The binder covers a long, leucine-rich helix at the start of its target, a ricin B lectin domain-containing protein, and reaches across a neighboring patch of strands and loops.

Target: MKFNTLLLLLTTLTAVALSQRLGQTIIHLLDQDLYWGLNDTDVVLYPGGVRPAIWTRIPFHDGTSINIDGKSVQYNGDSKPLTIEEPNGSLAQRWIFEDGPEGSFLICSREDINECATAFEEPSGWPKWAVKAENRTYSHLQLWKMYGIPL

Starting design, a two-helix minibinder of 73 residues: SIEEELERIFREYMAALKEFEEALSMVDYLNREAPENGKTGLDLEIYQYAMKAISLFQKMRELEKQYQALAAQ

This is the structural model for those sequences.
Amino acid sequence: MKFNTLLLLLTTLTAVALSQRLGQTIIHLLDQDLYWGLNDTDVVLYPGGVRPAIWTRIPFHDGTSINIDGKSVQYNGDSKPLTIEEPNGSLAQRWIFEDGPEGSFLICSREDINECATAFEEPSGWPKWAVKAENRTYSHLQLWKMYGIPL
Amino acid sequence: SIEEELERIFREYMAALKEFEEALSMVDYLNREAPENGKTGLDLEIYQYAMKAISLFQKMRELEKQYQALAAQ
């Protein structure tokens, strides 16, 4: 076995372990085949079969940001859609992932910890589903699964 | 030669690894220094170093694939 081949293998294993501190993920409802995506700046849900958006989670000292296209998911108040905005360091762009059943999570705003990402079915249009902040209820519409994307 | 190309790929991999480790160290350092609200300059830097680390890791994985493919000849 060549020395460089062994070193490359060992350093790759170390780098994989270190890379787990940064998360690239697909986010979907626990009980439905609906995935986080974008419509312009609005966070929305698309059904399976549409290529899912890949989100980057970045840990900060005061919570986790959820990012795509150089922008961060923002809490905009109760019953308001989540949007992607320029990074601004505010608690509105920081999220807490609370453990739920079956390996799911509530995704709640650091700005108002009782407000969590919640699926809403729109009466008409495409995409049919929005993601809005609502008070914590533990409903099926607030329980998310994350599917890690290997780097 | 194949051996020269393998060494070049290995050197590029090790350089990318060093930059990757440095970028992660900067994320850790800046998170220790940014406990105050409203420090958007540090938050933007943390974001940039995190994205740099992701890019460098992807480069390392591509170089690893190239190395293994060439070494298997």

All structures here are modelled, and all binding effects are computed from them rather than measured. Each step makes swaps in the parent, the best design so far.

## Step 1: Leu44Tyr, Ala50Lys

Problem: Binder Ala50 rests on target Leu22 and Ile58, while binder Leu44 has no steady partner. Is predicted binding preserved with Leu44Tyr and Ala50Lys?

Solution: No, it's reduced, and no reliable pose emerges. A long, charged lysine may fit poorly against those hydrophobic residues.

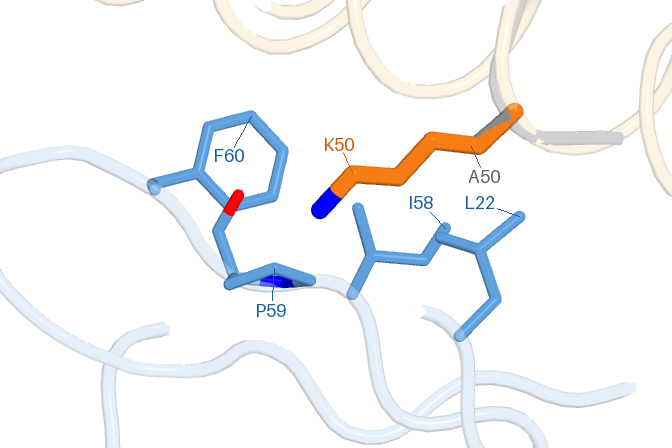
Ala50Lys laid onto the parent's pose near target Leu22 and Ile58, with the old side chain gray, the new orange and target residues blue. The close-ups each come from a single predicted structure, whose polar contacts are dashed; only those that persist from model to model count as bonds in the text.

## Step 2: Asp28Arg, Ile54Trp

Problem: Binder Asp28 forms a salt bridge with target Arg21, and Ile54 touches target Leu22. Does predicted binding rise after Asp28Arg and Ile54Trp?

Solution: No, it falls, and the placement is uncertain. Repulsion between arginines or tryptophan's bulk could be responsible.

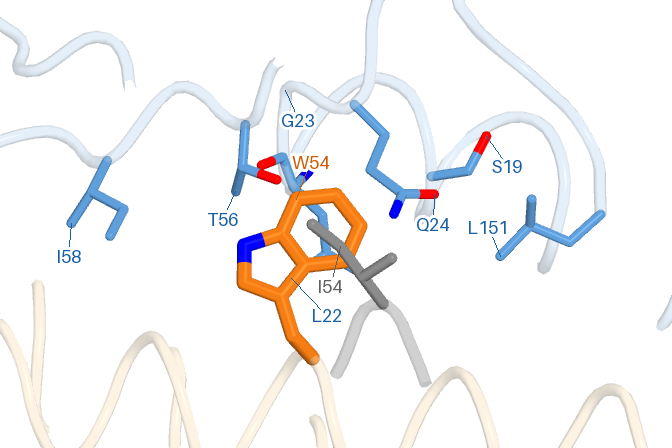
Ile54Trp near target Leu22, Gln24 and Ile58.

## Step 3: Phe20Met

Problem: Binder Phe20 lies against target Ala15, Leu18 and Ser19. Where does Phe20Met stand in predicted binding?

Solution: Far ahead, and it becomes the parent. The binder shifts: Met20 meets target Thr14, Phe10 gains target Phe3, and Tyr13 trades target Leu8 for Leu7. The gain may come from this reseating more than from methionine itself.

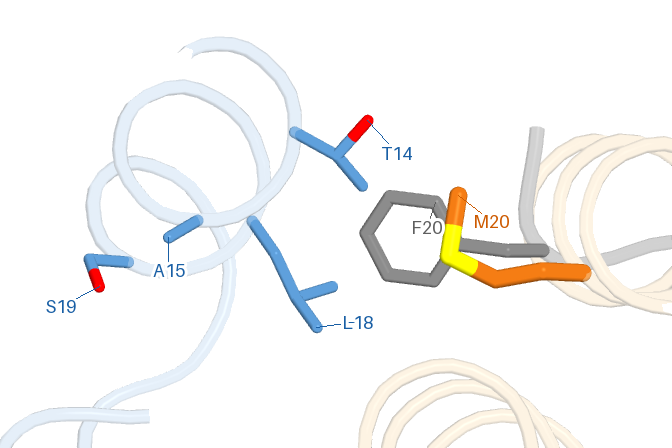
Phe20Met near target Thr14, Ala15 and Leu18.

## Step 4: Tyr13Phe, Ala71Ser

Problem: Binder Tyr13 touches target Leu7 and Leu10, hydrogen-bonding to target Thr11 and Leu7's backbone. Ala71 grazes target Asn4. Is predicted binding preserved with Tyr13Phe and Ala71Ser?

Solution: Preserved and improved, so both carry forward. Phe13 keeps both leucines, and Ser71 hydrogen-bonds to target Asn4. The tyrosine hydroxyl seems dispensable, though either swap could explain the gain.

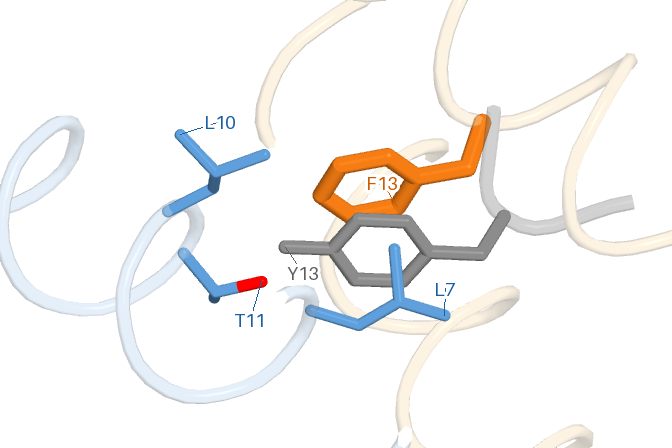
Tyr13Phe near target Leu7, Leu10 and Thr11.

## Step 5: Asn31Arg, Ala50His

Problem: Binder Asn31 touches target Phe60 and hydrogen-bonds to target His61's backbone. Ala50 sits against target Leu22 and Ile58. Does predicted binding rise after Asn31Arg and Ala50His?

Solution: No, it falls sharply. Arg31 bonds to target Pro59's backbone instead, and His50 keeps alanine's partners. Position 50 may dislike large polar groups, but the contacts don't settle it.

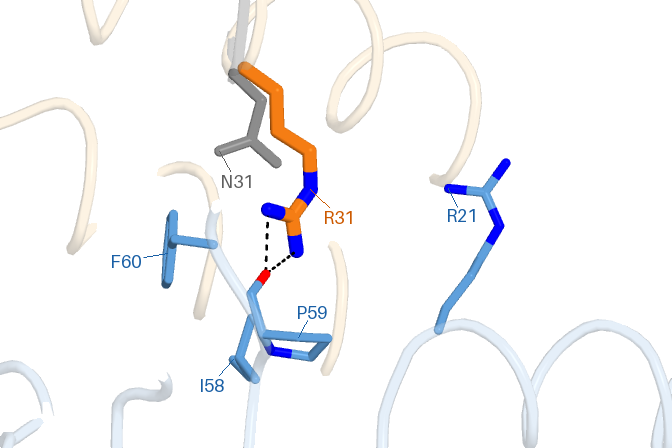
Asn31Arg near target Pro59 and Phe60, with the parent laid onto the new pose.

## Step 6: Phe13Ile, Met20Tyr

Problem: Binder Phe13 covers target Leu7 and Leu10, and Met20 meets target Thr14. Where do Phe13Ile and Met20Tyr leave predicted binding?

Solution: Far behind the parent. The binder moves, putting Ile13 on target Leu8 and Tyr20 on target Leu18. The new shapes probably undo the favorable seating.

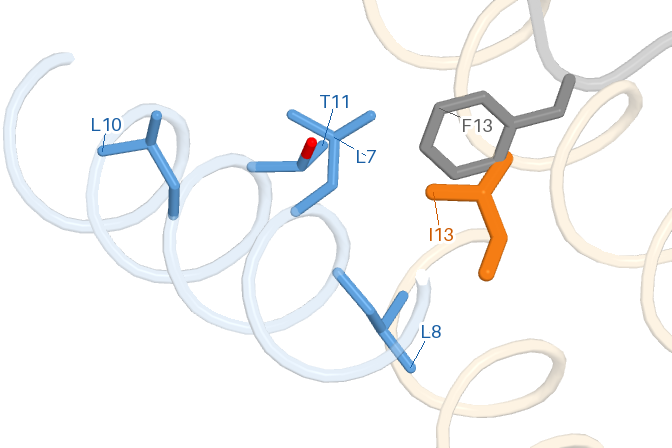
Phe13Ile near target Leu7, Leu8 and Leu10.

## Step 7: Glu64Lys, Tyr67Met

Problem: Binder Glu64 lies along target Leu7 and Leu8. Tyr67 contacts target Phe3, Asn4 and Leu7, hydrogen-bonding to Phe3's backbone. Is predicted binding preserved with Glu64Lys and Tyr67Met?

Solution: No, it's greatly reduced, with no dependable pose. Methionine lacks tyrosine's ring and hydroxyl, and the charge reversal may also hurt.

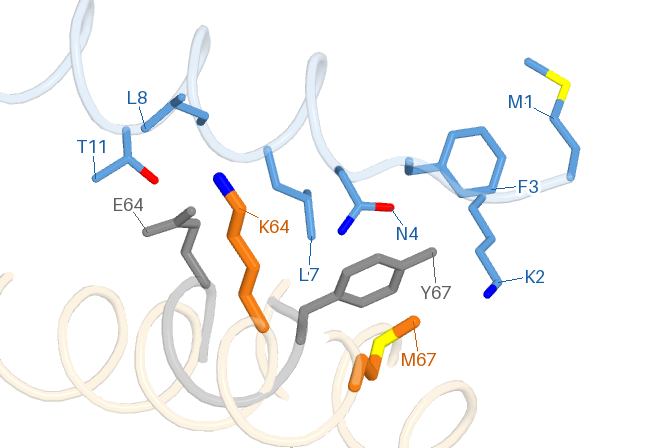
Tyr67Met and Glu64Lys laid onto the parent's pose near target Phe3, Asn4 and Leu7.

## Step 8: Met20Phe, Ile54Leu

Problem: Binder Met20 touches target Thr14, and Ile54 touches target Leu22. Does predicted binding rise after Met20Phe and Ile54Leu?

Solution: Yes, it rises, giving a new parent. Phe20 spans target Thr14, Ala17 and Leu18, and Leu54 joins it on Leu18. Removing phenylalanine helped earlier, so its value apparently depends on the pose and its neighbors.

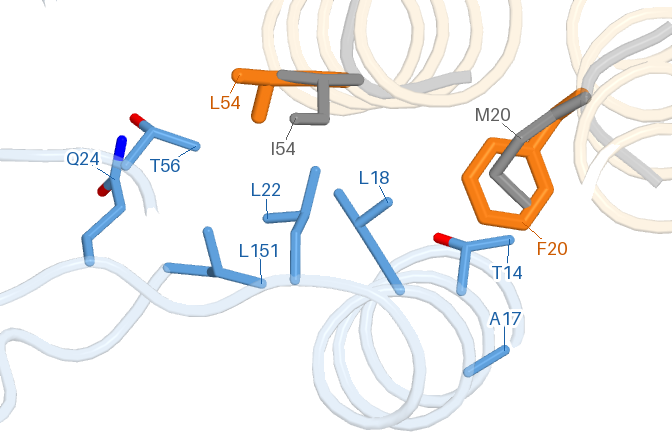
Ile54Leu and Met20Phe near target Thr14, Ala17, Leu18 and Leu22.

## Step 9: Pro35Ala, Glu64Tyr

Problem: Binder Pro35 leans on target His61, and Glu64 on target Leu7 and Leu8. Where do Pro35Ala and Glu64Tyr leave predicted binding?

Solution: About level, so the parent stays. Both keep their partners, suggesting tolerant positions, although binder Gln68 loses target Asn4.

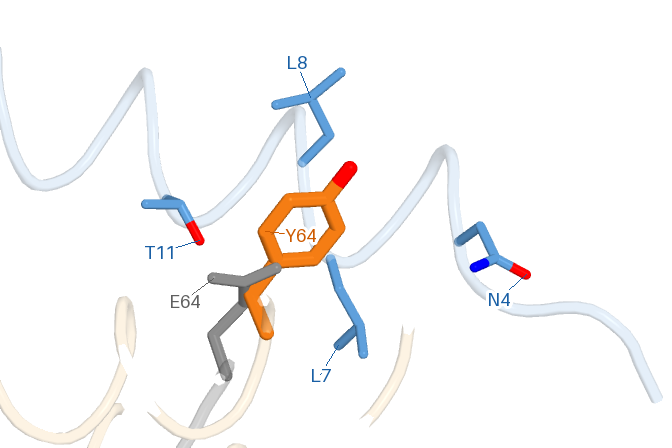
Glu64Tyr near target Leu7 and Leu8.

## Step 10: Leu17Ile, Leu24Ala

Problem: Binder Leu17 meets target Leu10, and Leu24 meets target Ala17 and Arg21. Is predicted binding preserved with Leu17Ile and Leu24Ala?

Solution: No, it's much reduced, and the pose is unresolved. Rebranching one leucine and shortening the other probably loosens packing along the target helix.

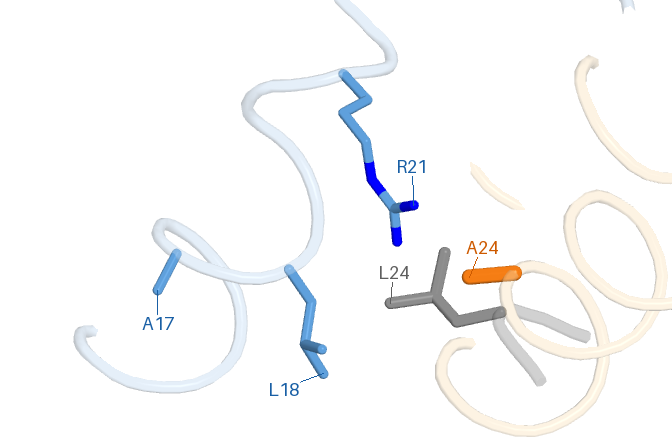
Leu24Ala near target Ala17, Leu18 and Arg21.

## Step 11: Leu44Gln, Ala53Pro

Problem: Binder Leu44 rests on target Pro87 and Asn88, while Ala53 grazes target Leu18. Does predicted binding rise after Leu44Gln and Ala53Pro?

Solution: No, it falls steeply. Gln44 only brushes target Pro87, and binder Asp43 loses its salt bridge to target Arg94. Proline, lacking a backbone amide hydrogen, may distort the binder's second helix.

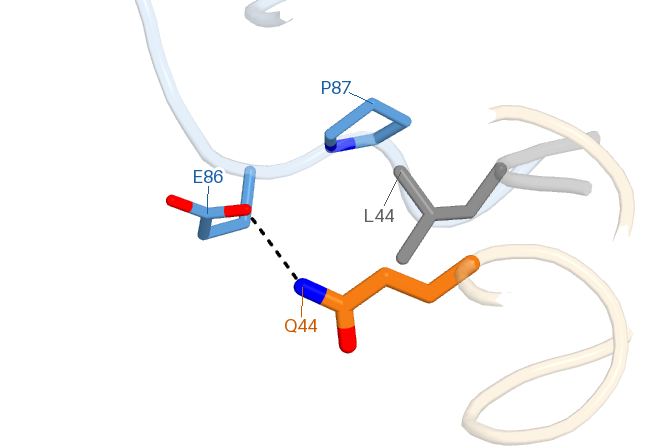
Leu44Gln near target Glu86 and Pro87, with the parent laid onto the new pose.

## Step 12: Phe10Ser, Asn31Thr

Problem: Binder Phe10 covers target Phe3 and Leu7, while Asn31 now skims target Pro59 through His61. Where do Phe10Ser and Asn31Thr leave predicted binding?

Solution: Behind the parent. Ser10 keeps only target Phe3, and Thr31 has no lasting contact. Serine is probably too small and polar for this patch.

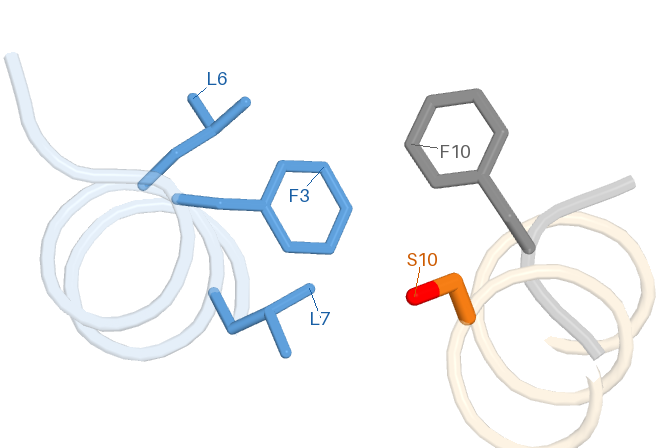
Phe10Ser near target Phe3 and Leu7.

## Step 13: Phe13Tyr, Gln68Ile

Problem: Binder Phe13 sits on target Leu7 and Leu10, and Gln68 hydrogen-bonds to target Asn4. Is predicted binding preserved with Phe13Tyr and Gln68Ile?

Solution: No, it's greatly reduced. The binder shifts, with Tyr13 bonding to target Thr11 and Thr12 as it did initially. The hydroxyl may favor that older seating, and isoleucine cannot replace glutamine's hydrogen bonds.

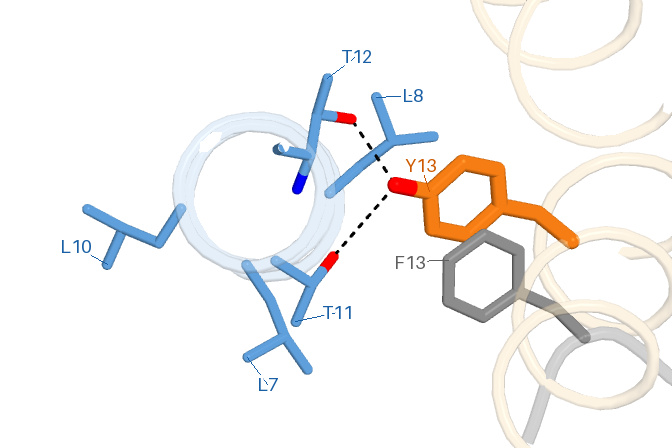
Phe13Tyr near target Leu8, Thr11 and Thr12.

## Step 14: Thr40Ile

Problem: Binder Thr40 just reaches target Gly89. Does predicted binding rise after Thr40Ile?

Solution: No, it stays roughly flat, and the parent remains. Ile40 contacts that loop glycine more fully, which apparently adds little.

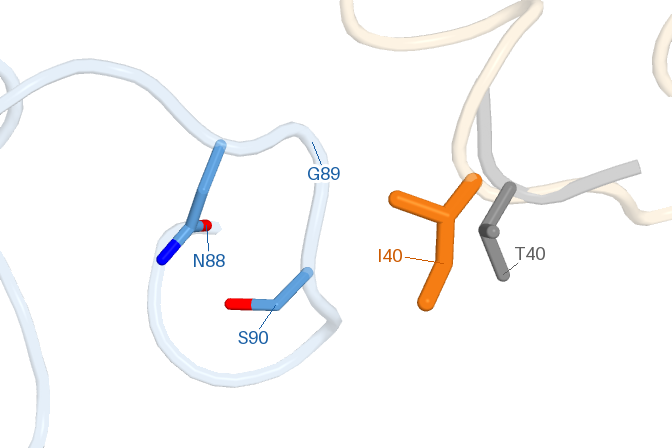
Thr40Ile near target Asn88, Gly89 and Ser90.

## Step 15: Leu24Glu, Tyr47His

Problem: Binder Leu24 touches target Ala17 and Arg21. Tyr47 nestles among target Ile58, Asn67 and Pro87, hydrogen-bonding to target Gly70's backbone. Where do Leu24Glu and Tyr47His leave predicted binding?

Solution: Far behind the parent, without a trustworthy pose. Both swaps likely sacrifice hydrophobic packing.

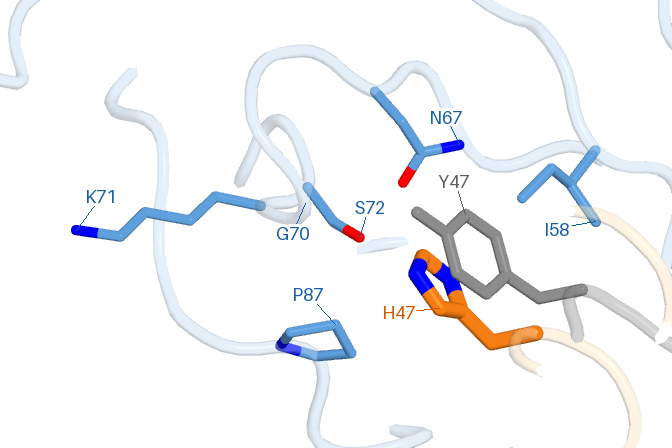
Tyr47His near target Ile58, Asn67, Gly70 and Pro87.

## Step 16: Phe57His, Arg61Lys

Problem: Binder Phe57 contacts target Thr14, Ala15, Leu18 and Leu151. Arg61 touches target Thr11 and bonds to Leu151's backbone. Is predicted binding preserved with Phe57His and Arg61Lys?

Solution: Yes, essentially, though the parent stays. Both lose target Leu151, but His57 adds a hydrogen bond to target Thr14, which may compensate.

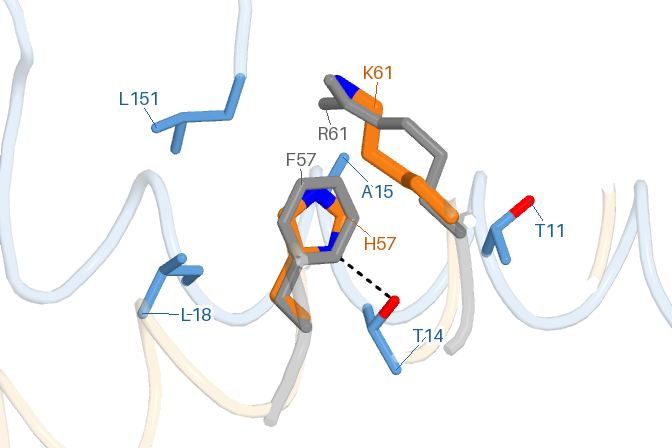
Phe57His and Arg61Lys near target Thr11, Thr14 and Leu151.

## Step 17: Phe10Tyr, Phe13Gln

Problem: Binder Phe10 and Phe13 together cover target Phe3, Leu7 and Leu10. Does predicted binding rise after Phe10Tyr and Phe13Gln?

Solution: No, it falls sharply, leaving the placement unclear. Polar groups probably suit this oily surface poorly.

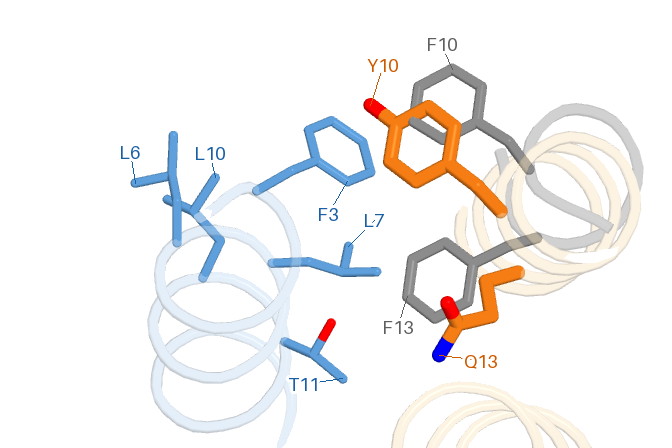
Phe10Tyr and Phe13Gln near target Phe3, Leu7 and Leu10.

## Step 18: Tyr47Phe, Gln68Met

Problem: Binder Tyr47 hydrogen-bonds to target Gly70's backbone, and Gln68 to target Asn4. Where do Tyr47Phe and Gln68Met leave predicted binding?

Solution: Far behind the parent. Phe47 keeps its packing without the bond, and the binder shifts, putting Met68 on target Thr5 and Leu9. The lost hydrogen bonds may have helped hold the alignment.

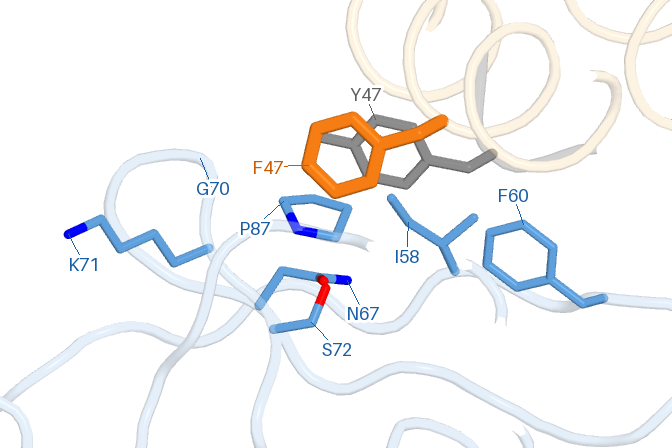
Tyr47Phe near target Ile58, Asn67 and Gly70.

## What this target wants

The best design comes from step 8 and is predicted to bind far better than the start. It carries Tyr13Phe, Ile54Leu and Ala71Ser, with Phe20 restored.

Final design: SIEEELERIFREFMAALKEFEEALSMVDYLNREAPENGKTGLDLEIYQYAMKALSLFQKMRELEKQYQALSAQ

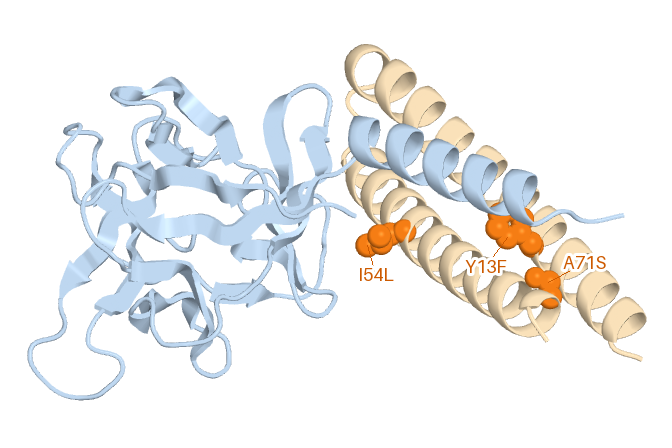
The final complex, with the target pale blue, the binder pale orange and side chains that differ from the start as orange spheres.

The predictions favor a hydrophobic stripe along the target helix: phenylalanines at binder positions 10, 13 and, in this pose, 20, with leucines at 17, 24 and 54. Polar contacts flank it. Binder Tyr67, Gln68 and Ser71 hydrogen-bond near that helix's start, Tyr47 offers both ring and hydroxyl to the neighboring patch, and Asp28 and Asp43 pair with target arginines.

Binder positions 35, 40, 57, 61 and 64 tolerate some change. The predictions disfavor polar or smaller replacements in the stripe, large polar residues at 50, proline within the second helix, and giving up the hydrogen bonds at 47 and 68 together. Most swaps come in pairs, so these individual preferences remain inferences.